# Reading a Binding Surface: Mutations Tried on a Minibinder for a DUF3892 Domain

Our target is a DUF3892 domain-containing protein from Corallococcus, and our binder is a minibinder of 91 residues. What makes such a binder better against this surface? Every structure and every verdict on binding here is computed; nothing has been measured.

Target sequence: MAAYRITCVTKDDKKGKGYQTITTVGGVGWKKTVAEVLSAMKAKDTFYVEVGADRVEVIGYPTANPTFIRTAPDGTKDDNLLSLKTCP

Starting binder: SNYGLSEFMLEKMYKILFYIMYYLTKSKRDVRRLRRIARRKSSRAVIREVIRIARKHGLPREFIRKLKNARNIADAMIAAFDEYDEVKARQ

Computed backbone of the complex, before any changes:
Amino acid sequence: MAAYRITCVTKDDKKGKGYQTITTVGGVGWKKTVAEVLSAMKAKDTFYVEVGADRVEVIGYPTANPTFIRTAPDGTKDDNLLSLKTCP
Amino acid sequence: SNYGLSEFMLEKMYKILFYIMYYLTKSKRDVRRLRRIARRKSSRAVIREVIRIARKHGLPREFIRKLKNARNIADAMIAAFDEYDEVKARQ
């Protein structure tokens, strides 16, 4: 079981709106599609974004159409994942 | 019924649903009841209880409509997030 820090995203505005536009996420030494992230979550891996000193967990919607991921509610801002830089 | 979700993913979804419902209603009592239902009954029963709580606290008709149309717990979670995001945007 691993914890993955997400530092970047890739989006395709043709796929949907908001969080549904995210196609790929990445971090140091790794890149995964949303499908790969959802598979990893089934295997009890976790994904998070750092906002200042805090970790905000990412959750998946594997039964949605399209499937997508987004940040869990944290009582603060709502753009933690969508505002990340584009993956190289 | 898990709607094809692993037990681990379902548990995480319920924890977030409880957080959102407390945020929207400020009712510890209703959230405790919702938690008890989630432990013992189907996700359809959970959705039904969320609707009851939403009506009790006068939450918007659009939120309730989305809950009524939910086919599974993921649909209900999307509805809850939409309402959570709407309320946050007003602050």
């Amino acid at each position: 079981m691993a914890a993955y820090r997400i530092t970047c995203v890739t989006k395709d505005d043709k796929k949907g709106k908001g969080y549904q536009t995210i196609t790929t996420v990445g971090g140091v030494g790794w890149k995964k599609t949303v499908a790969e992230v959802l598979s990893a979550m089934k295997a009890k891996d976790t994904f998070y974004v750092e906002v200042g000193a805090d970790r905000v967990e990412v959750i998946g919607y594997p039964t949605a159409n399209p499937t997508f991921i987004r940040t869990a509610p944290d009582g603060t801002k709502d753009d933690n994942l969508l505002s990340l830089k584009t993956c190289p | 019924s898990n709607y094809g979700l692993s037990e681990f993913m379902l548990e995480k979804m319920y924890k977030i649903l409880f957080y959102i419902m407390y945020y929207l209603t400020k009712s510890k009592r209703d959230v405790r009841r919702l938690r008890r239902i989630a432990r013992r009954k189907s996700s359809r029963a959970v959705i039904r209880e969320v609707i009851r709580i939403a009506r009790k606290h006068g939450l918007p008709r659009e939120f309730i409509r989305k809950l009524k149309n939910a086919r599974n717990i993921a649909d209900a979670m999307i509805a809850a997030f939409d309402e959570y995001d709407e309320v946050k945007a007003r602050q």

How does the starting design sit? It lays its first and last helices, plus the loop before the first, against the target. From the first helix, the binder's Met9 touches the target's Met41 and Pro62, Lys12 forms a salt bridge with Glu57, and Ile16 rests on Ile59, Ala72 and Pro73. From the last helix, Phe81 covers Ile59, Tyr61, Arg70 and Pro73, while Asp85 pairs with Arg70. The binder's Tyr19 and Tyr84 both hydrogen-bond to the backbone of Gly75, and Lys88 does so to that of Thr76 and Lys77. The surface thus mixes greasy patches, charges and exposed backbone.

Each trial changes the best design so far, which we call the template.

## Trial 1: methionine 13 to phenylalanine, phenylalanine 81 to tryptophan

What happens when the first helix gains an aromatic ring at 13 and the last helix a larger one at 81?

Result: the double mutant ranks better and becomes the template. Met13 makes only marginal contact with the target's Gly60, Tyr61 and Pro62; Phe13 settles against Ile59 and Gly60. Trp81 gives up Tyr61 but adds Thr71 and Ala72 to Ile59, Arg70 and Pro73. The broader aromatic surface may help, though the two mutations are not separated.

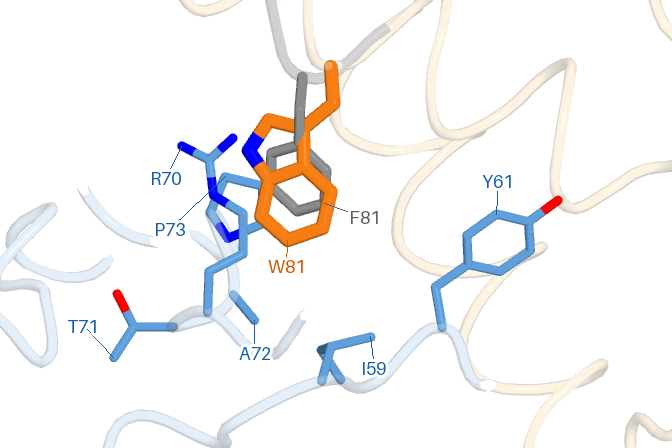
Phenylalanine 81 to tryptophan, old side chain gray and new one orange, near the target's Ile59, Tyr61, Arg70, Thr71, Ala72 and Pro73 in blue. The close-ups each come from a single predicted structure, whose polar contacts are dashed; the text goes by what most predictions agree on, which may be fewer bonds.

## Trial 2: isoleucine 20 to leucine

Can it matter to swap one greasy side chain for another of the same size, on the first helix?

Result: this mutation is predicted to boost binding, and it is carried forward. Yet residue 20 touches the target's Pro73 both before and after. The differences lie elsewhere: the binder's Ala74, Met77 and Ile78 now reach Pro62, while Leu5 leaves it and Met9 loses Met41. These contacts do not clearly explain the gain.

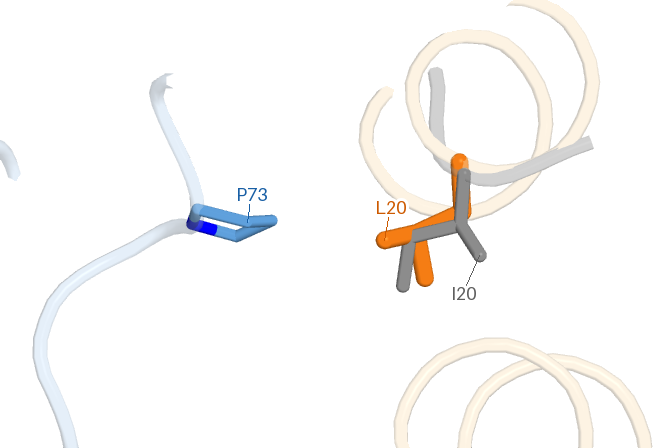
Isoleucine 20 to leucine beside the target's Pro73.

## Trial 3: methionine 9 to tyrosine, isoleucine 78 to glutamine

What if the first helix takes a tyrosine at 9 while the last helix trades a greasy residue for a polar one at 78?

Result: the pair ranks far worse, and the template stays. Tyr9 actually gains, touching the target's Met41 and hydrogen-bonding to the backbone of Met41 and Lys42, where Met9 has only a slight contact with Lys42. Gln78 keeps Tyr61 but loses Pro62, as does the binder's Ala74. Polar glutamine may suit that greasy proline poorly, but the trial cannot say which mutation costs more.

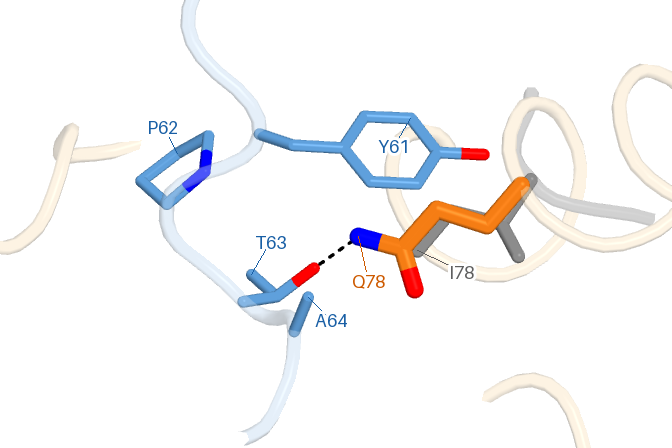
Isoleucine 78 to glutamine near the target's Tyr61, Pro62, Thr63 and Ala64.

## Trial 4: phenylalanine 13 to methionine, isoleucine 16 to aspartate

Both mutations fall on the first helix: one reverses an earlier change, the other introduces a negative charge. How does the complex respond?

Result: it is predicted to be strongly destabilized, so the template is kept. There, Phe13 covers the target's Ile59 and Pro62, and Ile16 covers Ile59 and Pro73. The variant gets no trustworthy placement, so its contacts cannot be read. A charge beside such greasy residues is a likely problem, though the blame may be shared.

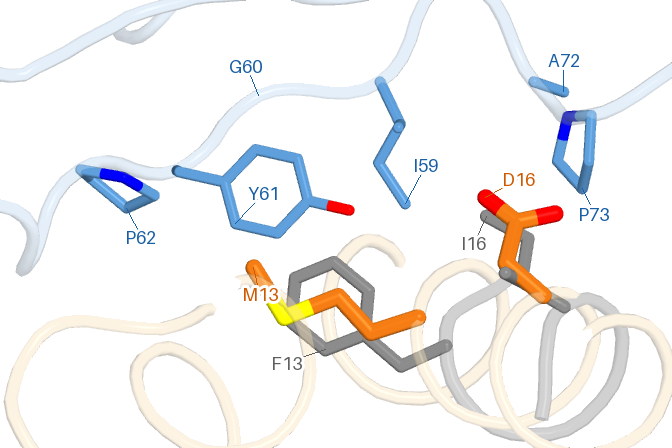
Phenylalanine 13 to methionine and isoleucine 16 to aspartate, with the target's Ile59, Gly60, Tyr61, Pro62, Ala72 and Pro73.

## Trial 5: tyrosine 84 to alanine, lysine 88 to phenylalanine

On the last helix, tyrosine shrinks to alanine and lysine gives way to a greasy ring. Does the binder hold on?

Result: the double mutant is much less likely to bind, by the model, and is set aside. In the template, Tyr84 rests on the target's Pro73 and Gly75 and hydrogen-bonds to the backbone of Gly75, while Lys88 does the same to that of Thr76. Neither new side chain can make such a bond, which may be why the model finds no dependable position. The two losses are not told apart.

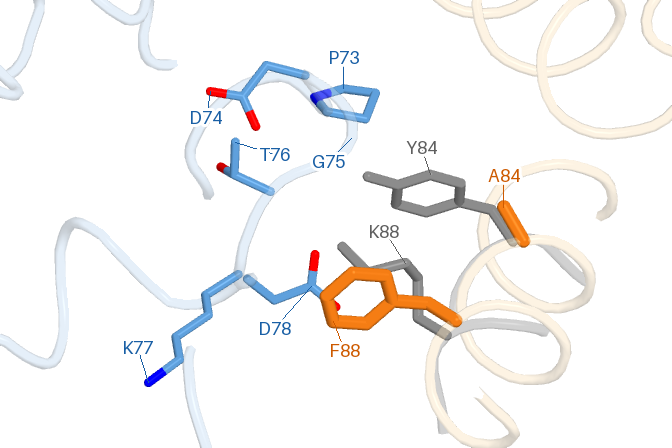
Lysine 88 to phenylalanine and tyrosine 84 to alanine, laid onto the earlier design's pose, near the target's Pro73, Asp74, Gly75, Thr76, Lys77 and Asp78.

## Trial 6: methionine 9 to tyrosine, tryptophan 81 to isoleucine

Tyrosine returns at 9, now alongside a smaller, non-aromatic residue at 81. What follows?

Result: binding is predicted to diminish sharply, and the template stands. Its Trp81 spans the target's Tyr61, Arg70, Thr71, Ala72 and Pro73, while Met9 only grazes Lys42. The variant's pose is too uncertain to interpret. Isoleucine offers less surface and no ring for that stretch, a plausible cost, but Tyr9 may contribute too.

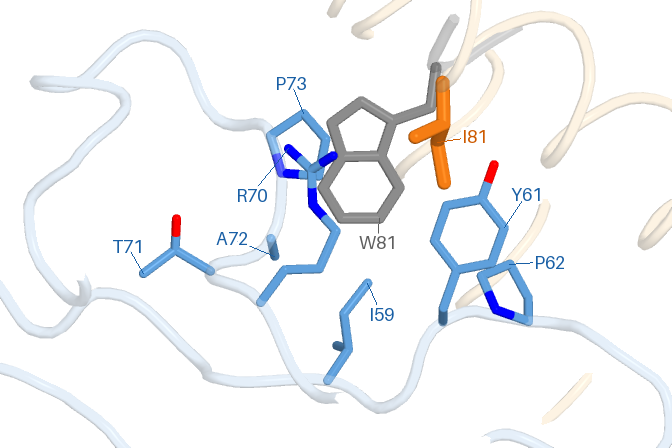
Tryptophan 81 to isoleucine, with the target's Ile59, Tyr61, Pro62, Arg70, Thr71, Ala72 and Pro73.

## Trial 7: leucine 5 to phenylalanine, isoleucine 16 to serine

The loop before the first helix gains a ring, and the helix gives up a greasy residue for a small polar one. Which way does the ranking move?

Result: the variant is predicted to bind more tightly and becomes the template. Leu5 has no steady contact with the target, whereas Phe5 meets Pro62 and Thr63. Ser16 keeps Pro73 but drops Ile59. The whole pose shifts: Met9 now reaches Met41, Lys42 and Pro62, while the binder's Phe13, Ala74 and Met77 leave Pro62. The new aromatic contact may help, but the mutations come together.

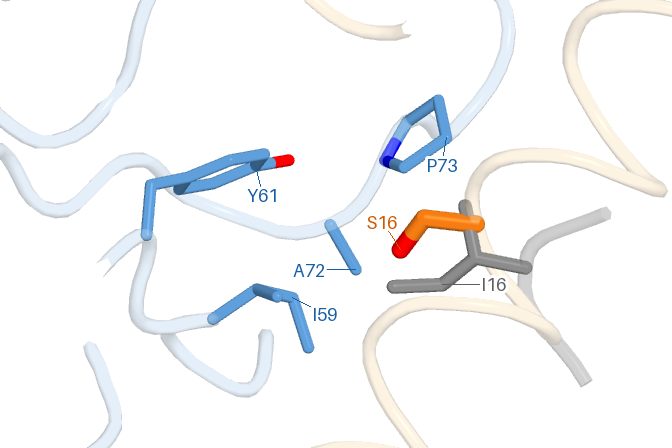
Isoleucine 16 to serine near the target's Ile59, Tyr61, Ala72 and Pro73.

## Trial 8: serine 6 to glutamine

Can the loop at position 6 take a longer polar side chain?

Result: the mutant ranks far worse, so serine stays. In the template, Ser6 sits against the target's Lys42; with Gln6, the model cannot place the complex reliably. Glutamine's extra bulk may be hard to fit, but the contacts do not settle it.

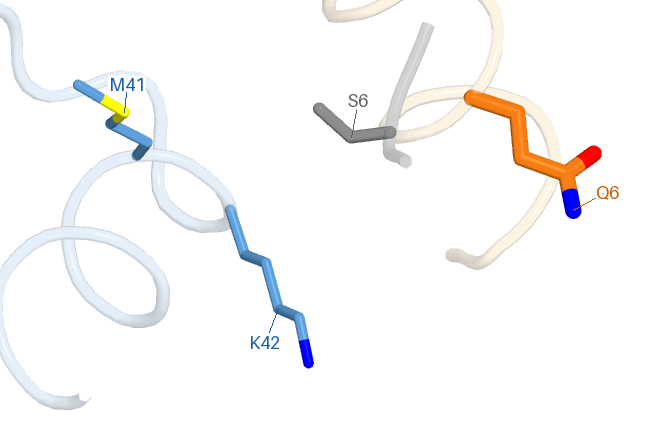
Serine 6 to glutamine near the target's Met41 and Lys42.

## Trial 9: methionine 9 to isoleucine, lysine 12 to tyrosine

Here the first helix receives a branched side chain at 9 and loses a positive charge at 12. Does the complex tolerate both?

Result: the model expects it to be badly destabilized, and neither mutation is kept. The template's Met9 touches the target's Met41, Lys42 and Pro62, and its Lys12 forms a salt bridge with Glu57. No reliable pose emerges for the variant. Tyrosine cannot replace lysine's charge opposite Glu57, a likely part of the loss, though Ile9 may share it.

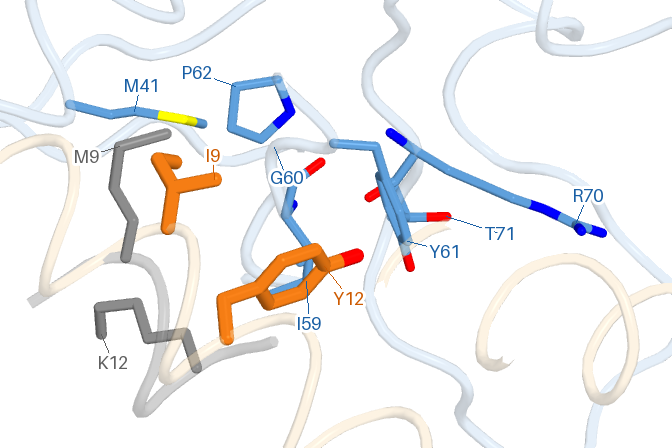
Methionine 9 to isoleucine and lysine 12 to tyrosine, laid onto the earlier design's pose, near the target's Met41, Ile59, Gly60, Tyr61, Pro62, Arg70 and Thr71.

## Trial 10: lysine 41 to serine, alanine 74 to serine

Two serines arrive, one in a loop at 41 and one on the last helix at 74. What do they do?

Result: the pair ranks better and is adopted as the template. Residue 41 has no steady target contact before or after. Ser74 keeps Ala74's contacts with the target's Thr63 and Ala64 and adds a hydrogen bond to Thr63. That bond is a reasonable explanation, but position 41 is not ruled out.

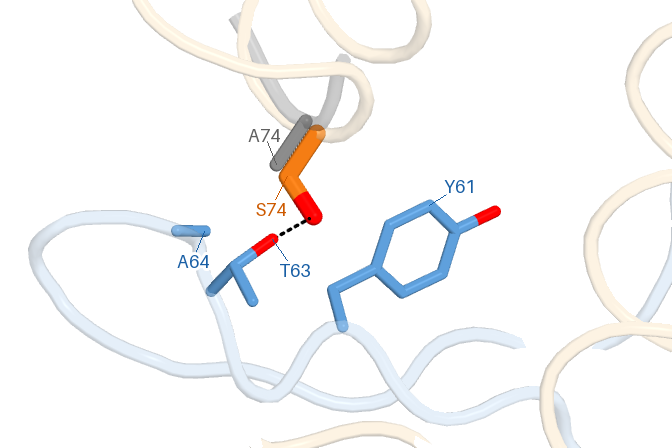
Alanine 74 to serine near the target's Tyr61, Thr63 and Ala64.

## Trial 11: methionine 9 to leucine

Is any greasy side chain good enough at position 9?

Result: leucine makes the binder far less likely to bind, by the model, and methionine is retained. Leu9 still touches the target's Met41 and Lys42 but loses Pro62. Elsewhere, Phe8 leaves Thr46, Phe13 leaves Ile59, and Asn72 loses its hydrogen bond to the backbone of Thr63; a new one from Ser16 to Tyr61 does not compensate. Leucine is shorter than methionine, so reach may matter here as well as greasiness.

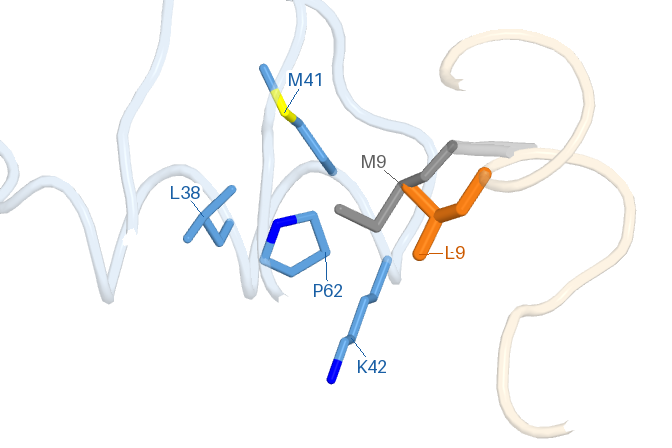
Methionine 9 to leucine, with the target's Leu38, Met41, Lys42 and Pro62.

## Trial 12: arginine 35 to lysine, isoleucine 37 to methionine

Both residues lie on the second helix, with no steady target contact. Can changing them matter?

Result: the pair is predicted to weaken binding greatly, and the template remains. The variant has no credible placement, and with no interface contacts at stake, the contacts cannot explain the drop.

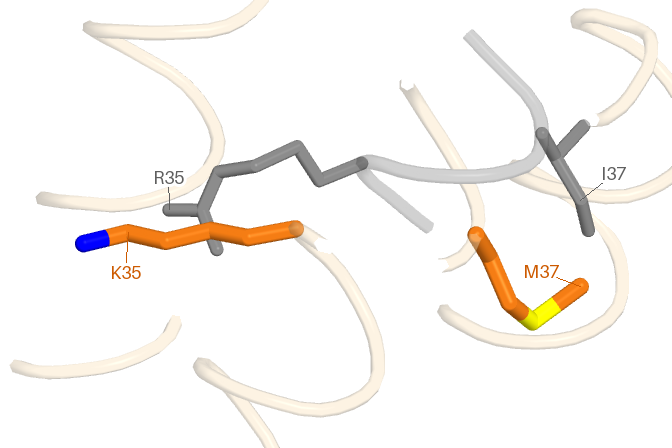
Arginine 35 to lysine and isoleucine 37 to methionine, with no target residue close enough to be drawn.

## Trial 13: arginine 35 to lysine

What does the first of those mutations do alone?

Result: predicted binding is essentially unchanged, and the mutation is not carried forward. Residue 35 stays clear of the target, and its positive charge is preserved. The previous drop therefore seems to need methionine 37, alone or in combination.

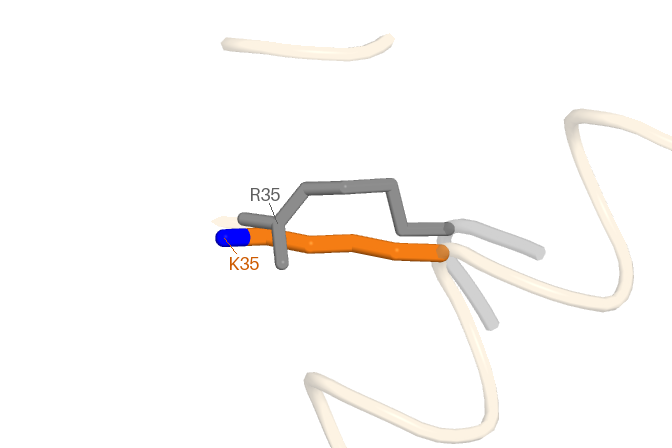
Arginine 35 to lysine, again with no target residue close enough to be drawn.

## Trial 14: aspartate 85 to tyrosine

On the last helix, a negative charge gives way to a large neutral ring. Is that a fair exchange?

Result: the mutant ranks far below the template, which is kept. Asp85 forms a salt bridge with the target's Arg70, and tyrosine has no charge to replace it. That loss probably matters, although the variant's own pose is too doubtful to inspect.

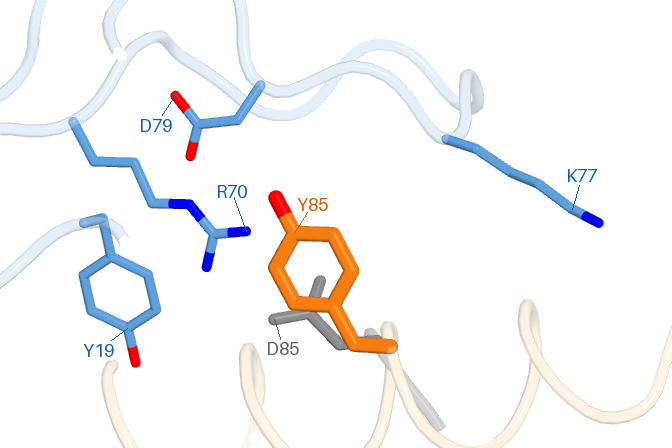
Aspartate 85 to tyrosine, laid onto the earlier design's pose, near the target's Tyr19, Arg70, Lys77 and Asp79.

## Trial 15: phenylalanine 5 to tryptophan, methionine 9 to tyrosine

Would larger aromatics at both 5 and 9 cover more of the target?

Result: the complex is predicted to be much less stable, so both mutations are dropped. Trp5 reaches the target's Leu38, Lys42 and Pro62 but loses Thr63. Tyr9 holds Pro62 and hydrogen-bonds to Thr63, yet gives up Met41 and Lys42. Phe8 also loses Lys44 and Thr46, and Phe13 loses Ile59. The added bulk may disturb its neighbors; the shares are unknown.

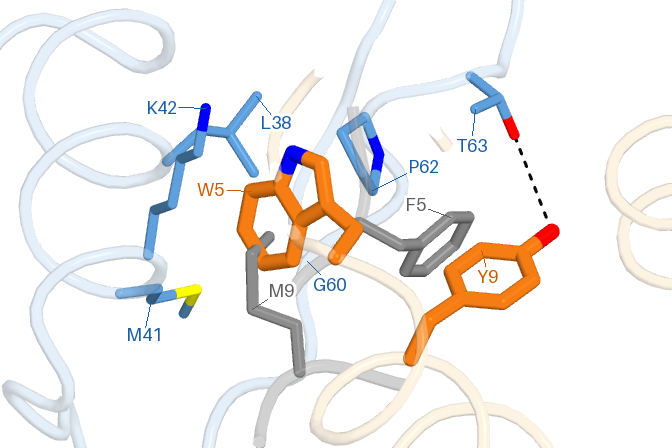
Methionine 9 to tyrosine and phenylalanine 5 to tryptophan near the target's Leu38, Met41, Lys42, Gly60, Pro62 and Thr63.

## Trial 16: serine 6 to glycine

If position 6 loses its side chain altogether, what changes?

Result: binding is predicted to be far weaker, and serine is kept. Gly6 has no steady contact where Ser6 meets the target's Lys42. Phe5 moves onto Lys42 but leaves Thr63, and Met9 loses both Lys42 and Pro62. Glycine's missing side chain and greater flexibility may loosen this corner.

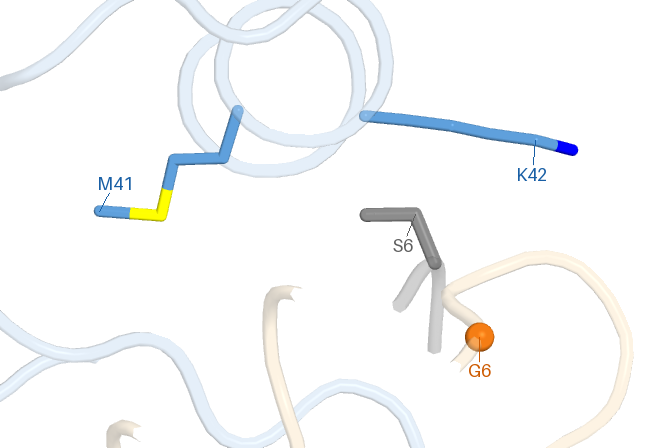
Serine 6 to glycine near the target's Met41 and Lys42.

## Trial 17: lysine 88 to glycine

And if the last helix loses its lysine side chain at 88?

Result: the mutant ranks far worse, leaving the template in place. Lys88 covers the target's Gly75, Thr76 and Lys77 and hydrogen-bonds to the backbone of Thr76; Gly88 keeps only a faint touch on Lys77. Tyr84 picks up a hydrogen bond to that same backbone, but Phe13 loses Ile59. Without a side chain, glycine cannot supply what lysine does.

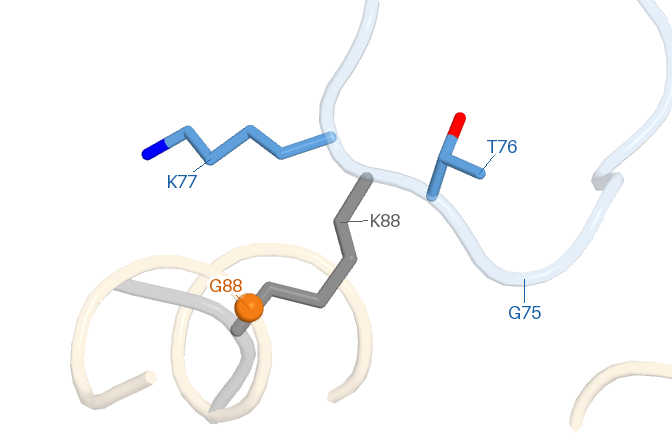
Lysine 88 to glycine near the target's Gly75, Thr76 and Lys77.

## The best design and what this target wants

The best design overall is the template set in trial 10, which ranks far better than the start.

Final binder: SNYGFSEFMLEKFYKSLFYLMYYLTKSKRDVRRLRRIARRSSSRAVIREVIRIARKHGLPREFIRKLKNARNISDAMIAAWDEYDEVKARQ

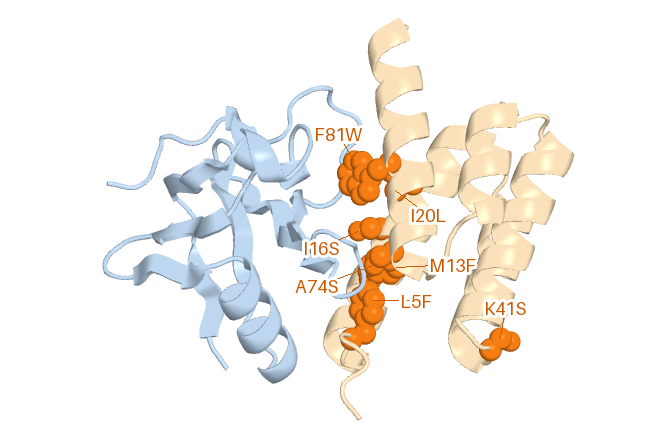
The whole final complex, target pale blue and binder pale orange, with side chains that differ from the start shown as orange spheres.

So what do the predictions favor? On the last helix, they favor a lysine at 88, whose loss alone is costly, and an aspartate at 85 facing the target's Arg70. Tyrosine at 84 and tryptophan at 81 also look valuable around Pro73, though their replacements were only tried in pairs. On the first helix, lysine 12 suits Glu57, with the same caveat.

Position 9 is demanding: methionine is favored, leucine alone does badly, and isoleucine and tyrosine appear only in pairs that fail to improve the ranking. Serine at 6 is favored over both a longer side chain and none. Phenylalanine at 5 and 13, leucine at 20, and serine at 16 and 74 all belong to the best design, but only leucine 20 is tested alone.

What is best avoided? Probably a charge at 16, beside Ile59 and Pro73, and the loss of side chains that bond to the backbone of Gly75 and Thr76. Nor is distance from the target a guarantee of safety: arginine 35 accepts lysine, but adding methionine at 37 goes with a large predicted loss.